Biochemist: A tyrosine on one of the target's strands meets several residues of the nanobody's CDR3 loop. The target is a Bradyrhizobium neutral endopeptidase, possibly just one domain of it, and both chains are numbered sequentially, with no antibody scheme.

The target: MSDPVSTIFEKASVKQGTEMTEAILSIDAFIEGNNQRAPLQIIVFAPERTDQSEYACLVRAPSLLGPDKLIYGIDQEQAKSLAIGFVKRLLKDKRLVDGSGKALKF

The starting nanobody: QVQLQESGGGLVQAGGSLTLSCAVSGLTFDDYTMGWFRQAPGKEREFVAAIPPIDDDTYYTDSVKGRFTISRDNAKNTVFLQMNSLKPEDTAVYYCAAIYGNAPGAATLEDPYDYWGQGTQVTVSS

Predicted structure:
């Protein structure tokens, strides 16, 4: 994919409460199946250091996960890579579409 | 449809050994840190051991260091706890648990774990 899709952003700012927070992935799309489209929102936040000498990315995907999920790694790059991989696995075998029904590739 | 199934518990005399197994299905095993916890009657469930998915480091609570060994077989989606030199205070229900990612610190805490087994009883008689 040479250009970003408007419903999938890498390196975006998102609102968290009253403040903007850096995200490394933002998906605002739909999952299509059984002649219906269910809304899908996924945000992966930038890695932050934890108290246990590790980093974590928060993954928000209410329709797929319910509560937010922390994805841990031993450094920032591993936490990012594992968090992106986690989202790819959540979306494996799902048909992702935009508001017009056009297929999105992630 | 994630399932964690412990086995290998039982009655053993002090000084003896047991190997616990936890068969895991419904998840990408290679991406998970696996942990063992235990709960003795009337006590809080406590961390025992953990093994991350992608490095060789293993973690143990102090009371089991040198006696217990955690290991994993990614081809069989199974995590093991070898328990040697068992003591009466090791008597507990042992639970396996899984958390996505490489979490050396968080793996010692109960709350971050996403999936839990039903437990297997270990009873160490004097």

Structural biologist: That tyrosine is the target's Y72, and beside its strand lies a helix bearing Q78, L82, F86 and R89. Every structure and every effect on binding here is computed, not measured. Each design is compared with its parent, the best one so far, and mutations are always in the nanobody.

Biochemist: Rate A106→L, in CDR3, as positive, negative or null for predicted affinity.

Structural biologist: Strongly negative, by prediction. A106 rests against the target's Y72 while its backbone hydrogen-bonds to E54. With leucine, no reliable complex emerges, perhaps because the space fits little more than a methyl group.

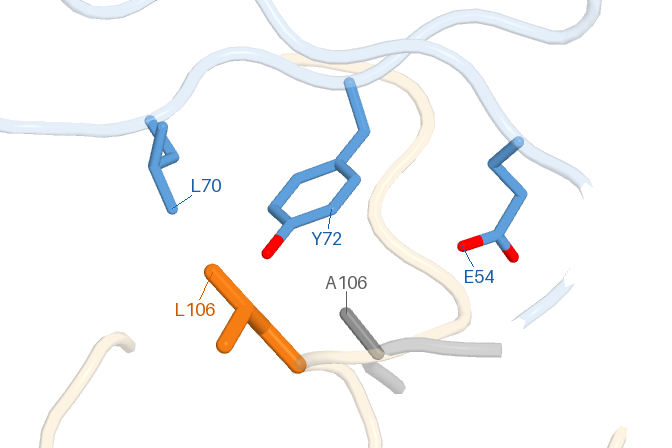
A106→L near the target's E54, L70 and Y72, with the old side chain gray, the new one orange and target residues blue. Here and below, any dashes link polar atoms that lie close in one sampled model; the text counts only contacts that most of the models share.

Biochemist: Is N102→Q/A103→Y, also in CDR3, predicted to bind less well than the parent?

Structural biologist: Yes, much weaker binding is predicted. N102 pairs its backbone with the target's Y72 and G73, and both packs against and hydrogen-bonds to Q78. A103 lies on Y72. Both side chains grow and the model cannot place the nanobody with confidence, but either could be responsible.

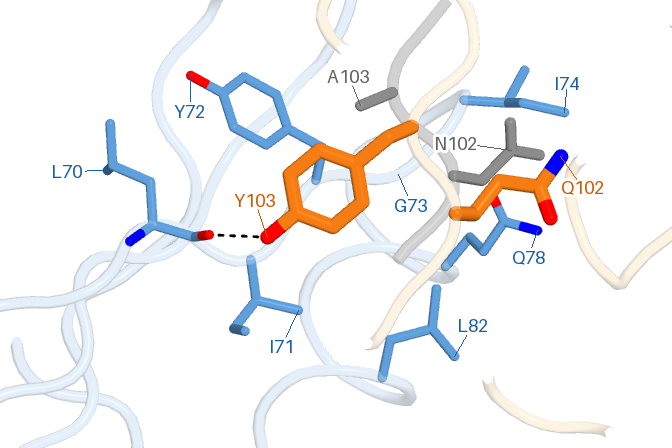
N102→Q/A103→Y beside the target's Y72, G73 and Q78.

Biochemist: How does D31→E/N102→L affect the computed favourability of binding?

Structural biologist: It falls steeply in the prediction. D31, in CDR1, forms a salt bridge with the target's R89. Glutamate keeps the charge, whereas leucine at 102 lacks an amide to offer Q78. That makes leucine the likelier suspect, though the two are not separated and the pose is uncertain.

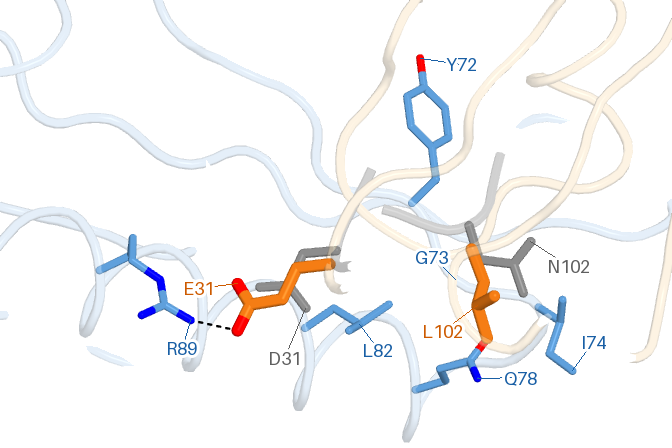
D31→E/N102→L with the target's Y72, Q78 and R89.

Biochemist: How would you rate N102→D alone?

Structural biologist: Most likely very negative, with no dependable pose. Aspartate has nearly asparagine's shape but trades a hydrogen-bond donor for a negative charge. I infer that the spot beside the target's Q78 needs the neutral amide.

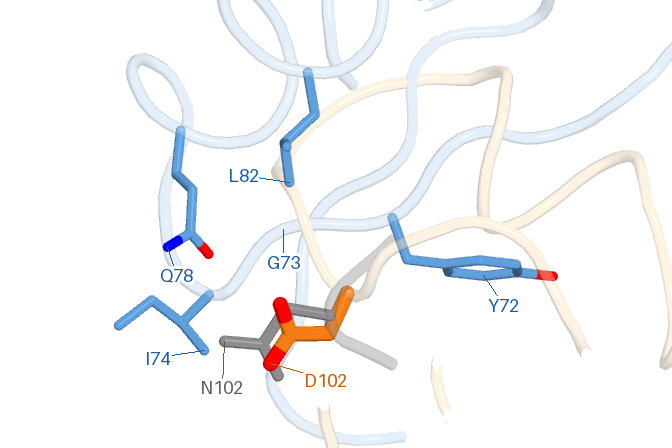
N102→D laid onto the parent's pose, near the target's Y72, G73 and Q78.

Biochemist: Is weaker binding expected from D31→L?

Structural biologist: No, better binding is expected, and this becomes the parent. The salt bridge disappears and leucine only grazes the target's L82 and R89, while the nanobody's T28 picks up a hydrogen bond to R89. An exposed salt bridge may barely repay the cost of shedding water, which could make it dispensable.

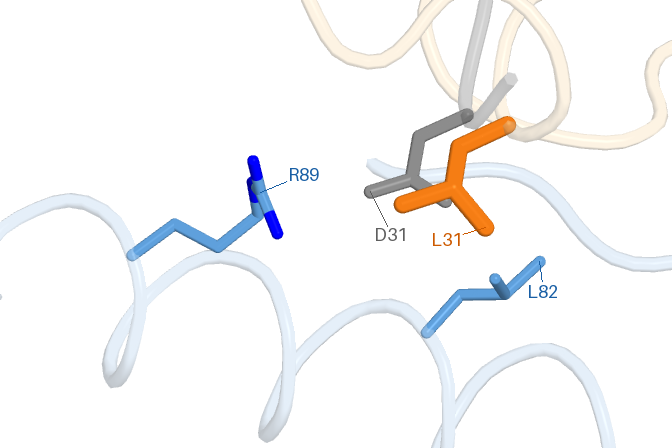
D31→L beside the target's L82 and R89.

Biochemist: What do the CDR3 mutations I99→V/A103→K/P112→W do to modelled binding?

Structural biologist: Predicted binding drops sharply. In the parent, I99 and A103 lean on the target's Y72, and P112 brushes K69 and Y72. Shrinking one neighbour of that ring and enlarging two leaves no trustworthy pose, and no single mutation can be blamed.

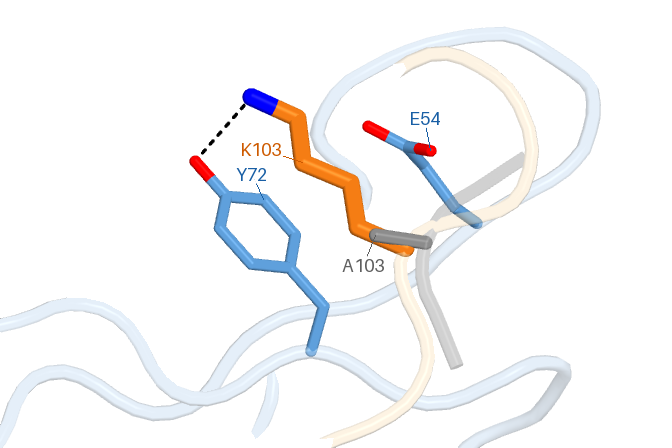
A103→K near the target's E54 and Y72.

Biochemist: Is A106→I positive, negative or null?

Structural biologist: Heavily negative, most likely. As with leucine, the model finds no convincing complex. Both are hydrophobic, so size is the plausible problem: alanine can touch the target's Y72 while keeping its backbone within reach of E54.

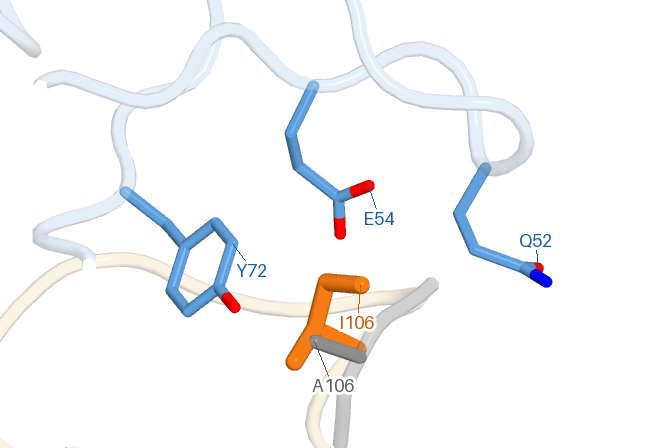
A106→I among the target's Q52, E54 and Y72.

Biochemist: Would G101→Y/N102→W be expected to bind less well?

Structural biologist: Yes, far less well in the prediction, with no settled pose. The nanobody's G101 just skims the target's Y72 and L82, and N102 lies against Q78, its backbone bonded to Y72. Two large rings may not fit where the chains run so close.

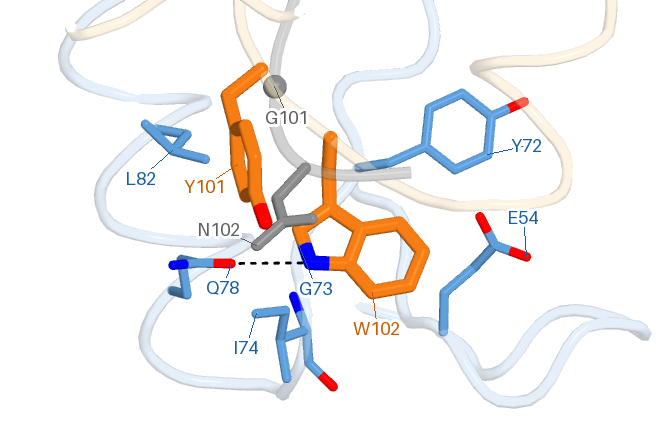
G101→Y/N102→W near the target's Y72, Q78 and L82.

Biochemist: How does predicted binding respond to L31→Q/G101→Y?

Structural biologist: It is computed to become much less favourable. Both original residues touch the target only lightly, L31 at L82 and R89, yet the variant cannot be placed reliably. Tyrosine at 101 is shared with the previous design, suggesting crowding, but it is never tested alone.

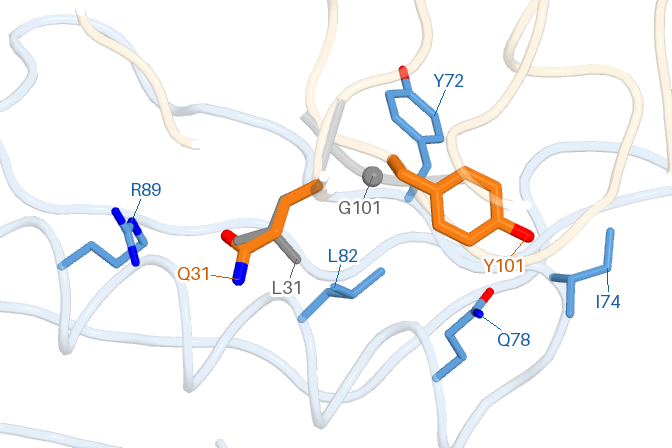
L31→Q/G101→Y laid onto the parent's pose, near the target's Y72, L82 and R89.

Biochemist: Your rating for Y100→V, in CDR3?

Structural biologist: Strongly negative, the model says. Y100 packs against the target's I71, L82 and F86 and hydrogen-bonds to the L82 backbone. Valine contacts K69, I71 and F86 and pairs its backbone with Y72, but loses L82. The nanobody's L31 now meets R89, while T28 lets go of it. Valine seems too short to span strand and helix, and it has no hydroxyl.

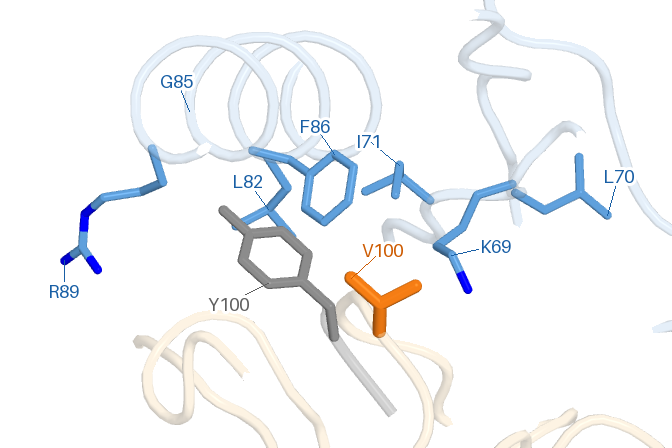
Y100→V with the target's K69, I71, L82 and F86.

Biochemist: Is weaker binding predicted with I54→F/G105→R, in CDR2 and CDR3?

Structural biologist: No, stronger binding is predicted, and both mutations carry forward. The nanobody's I54 hardly reaches the target's Q78, whereas phenylalanine packs against Q78 and L82. R105 keeps glycine's backbone bond to the target's E54 and adds packing and a salt bridge with D51. Y100 also takes over from T28 in bonding to R89. A ring suits the helix surface and a positive charge suits the acidic patch, but their shares are unknown.

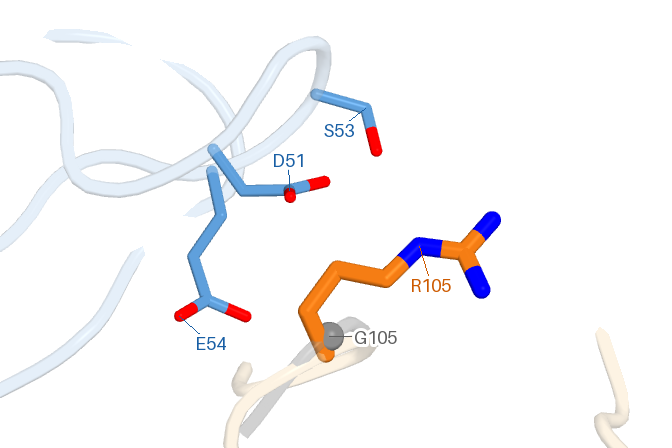
G105→R beside the target's D51, S53 and E54.

Biochemist: How is computed binding affected by P52→T, in CDR2?

Structural biologist: Its predicted favourability goes up, giving a new parent. Neither proline nor threonine has a lasting contact with the target, so the contacts do not explain this. A change in loop shape near the nanobody's F54 is only a guess.

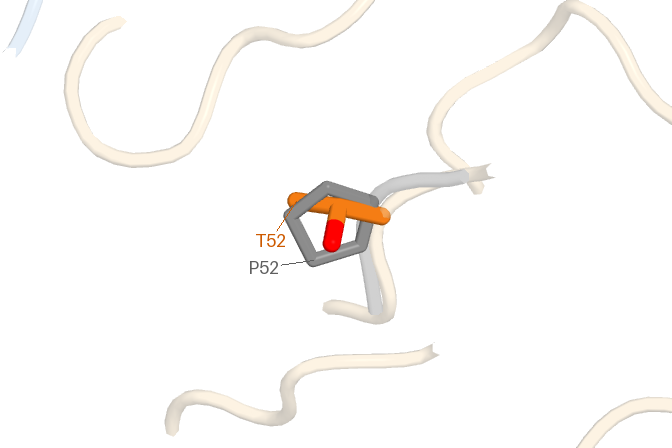
P52→T, with no target residue close enough to draw.

Biochemist: Rate I99→L/L109→I/P112→R, all in CDR3.

Structural biologist: Positive, most likely, and all three are kept. L99 lies against the target's Y72 as isoleucine did, and position 109 makes no steady contact either way. P112 packs on Y72 in this parent, and arginine does so too while adding a hydrogen bond to it. Its long chain and polar tip suit a tyrosine, though its contribution is not isolated.

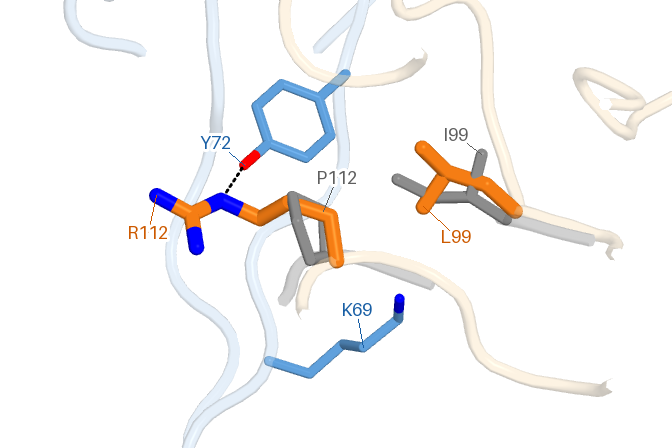
I99→L/P112→R around the target's K69 and Y72.

Biochemist: Would A103→Y by itself be expected to weaken binding?

Structural biologist: Yes, a large loss is expected. Alanine sits against the target's Y72, and tyrosine leaves no credible pose. So this mutation is damaging even without N102→Q. A tight space would explain it, and would fit the earlier design with lysine here.

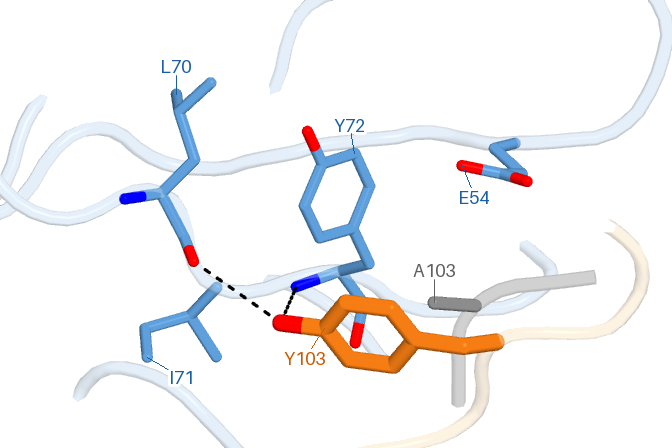
A103→Y near the target's E54, I71 and Y72.

Biochemist: What happens to modelled binding with F54→D/D114→E?

Structural biologist: It is predicted to become far less favourable. Aspartate gives up phenylalanine's packing on the target's Q78 and L82, and the nanobody's P104 loses touch with the target's E54. In CDR3, E114 preserves the salt bridge D114 makes to K69. That points toward the lost ring, without clearing the glutamate.

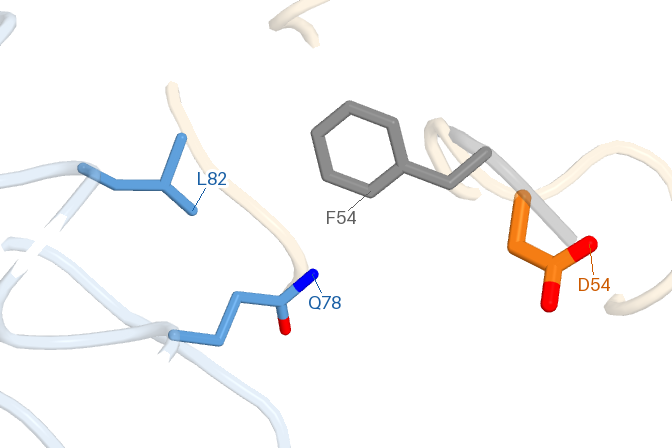
F54→D beside the target's Q78 and L82.

Biochemist: Positive, negative or null for Y100→M?

Structural biologist: Very negative, by prediction. Methionine keeps the target's I71 and bonds to the Y72 backbone, but loses the packing on L82 and F86 and the hydrogen bonds to their backbones and to R89. The nanobody's R112 also leaves Y72, and P104 leaves E54. Taken with valine, this suggests that hydrophobicity cannot replace a ring tipped with a hydroxyl.

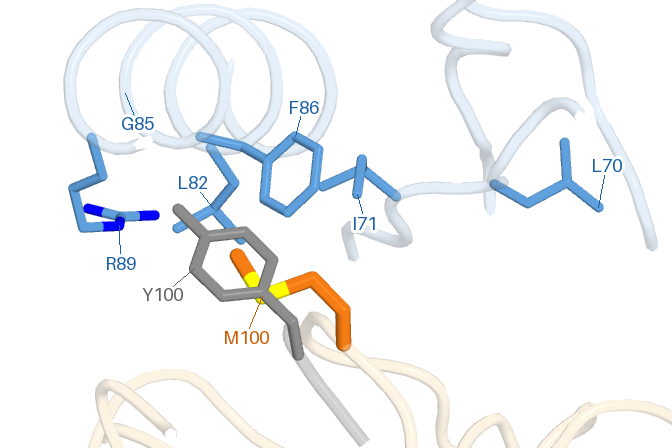
Y100→M with the target's I71, L82, F86 and R89.

Biochemist: Is N102→G expected to bind less well?

Structural biologist: Yes, far weaker binding is expected. Glycine retains the backbone bond to the target's Y72 but loses G73 and Q78. The nanobody's A103 shifts from Y72 to E54, P104 loses E54, and L31 gains R89. Since smaller, larger and charged replacements all appear in poorer designs, asparagine probably both grips Q78 and positions the loop.

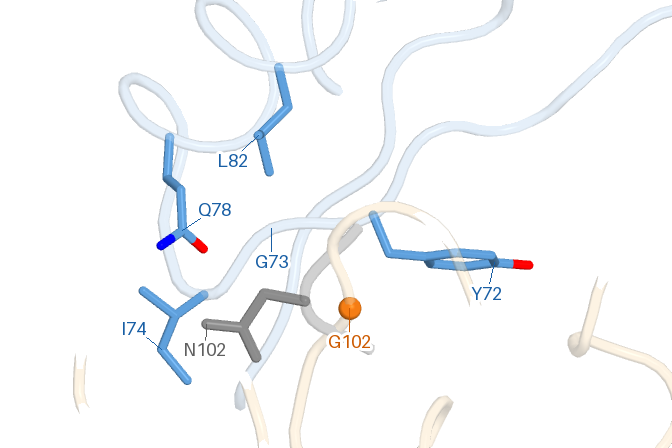
N102→G near the target's Y72, G73 and Q78.

Biochemist: Which design comes out best overall?

Structural biologist: The one carrying D31→L/P52→T/I54→F/I99→L/G105→R/L109→I/P112→R. It is predicted to bind far better than the start, with a confidently modelled interface.

Its sequence: QVQLQESGGGLVQAGGSLTLSCAVSGLTFDLYTMGWFRQAPGKEREFVAAITPFDDDTYYTDSVKGRFTISRDNAKNTVFLQMNSLKPEDTAVYYCAALYGNAPRAATIEDRYDYWGQGTQVTVSS

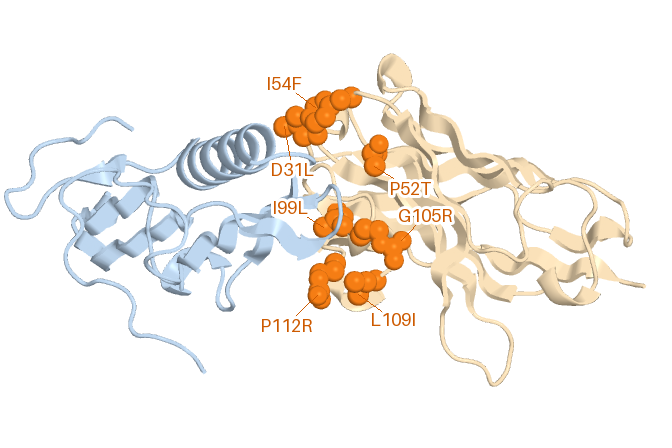
The whole final complex, target pale blue and nanobody pale orange, with side chains that differ from the start as orange spheres.

Biochemist: So what does this target want from a binder?

Structural biologist: The predictions favor a CDR3 fitted closely around the target's Y72. They favor tyrosine at binder position 100, spanning I71, L82 and F86 and hydrogen-bonding to the helix, and asparagine at 102 for Q78 and the strand backbone. Alanines at 103 and 106 lie against Y72, joined by an aliphatic side chain at 99 and arginine at 112.

Around that core, the best predicted design has an aromatic ring at 54 for the target's Q78 and L82, arginine at 105 for D51, and aspartate at 114 for K69. Leucine is preferred to aspartate at 31, and threonine to proline at 52. The predictions argue against bulk at 103 or 106 and against replacing Y100 or N102, and, less certainly, against a ring at 101 or an acid at 54.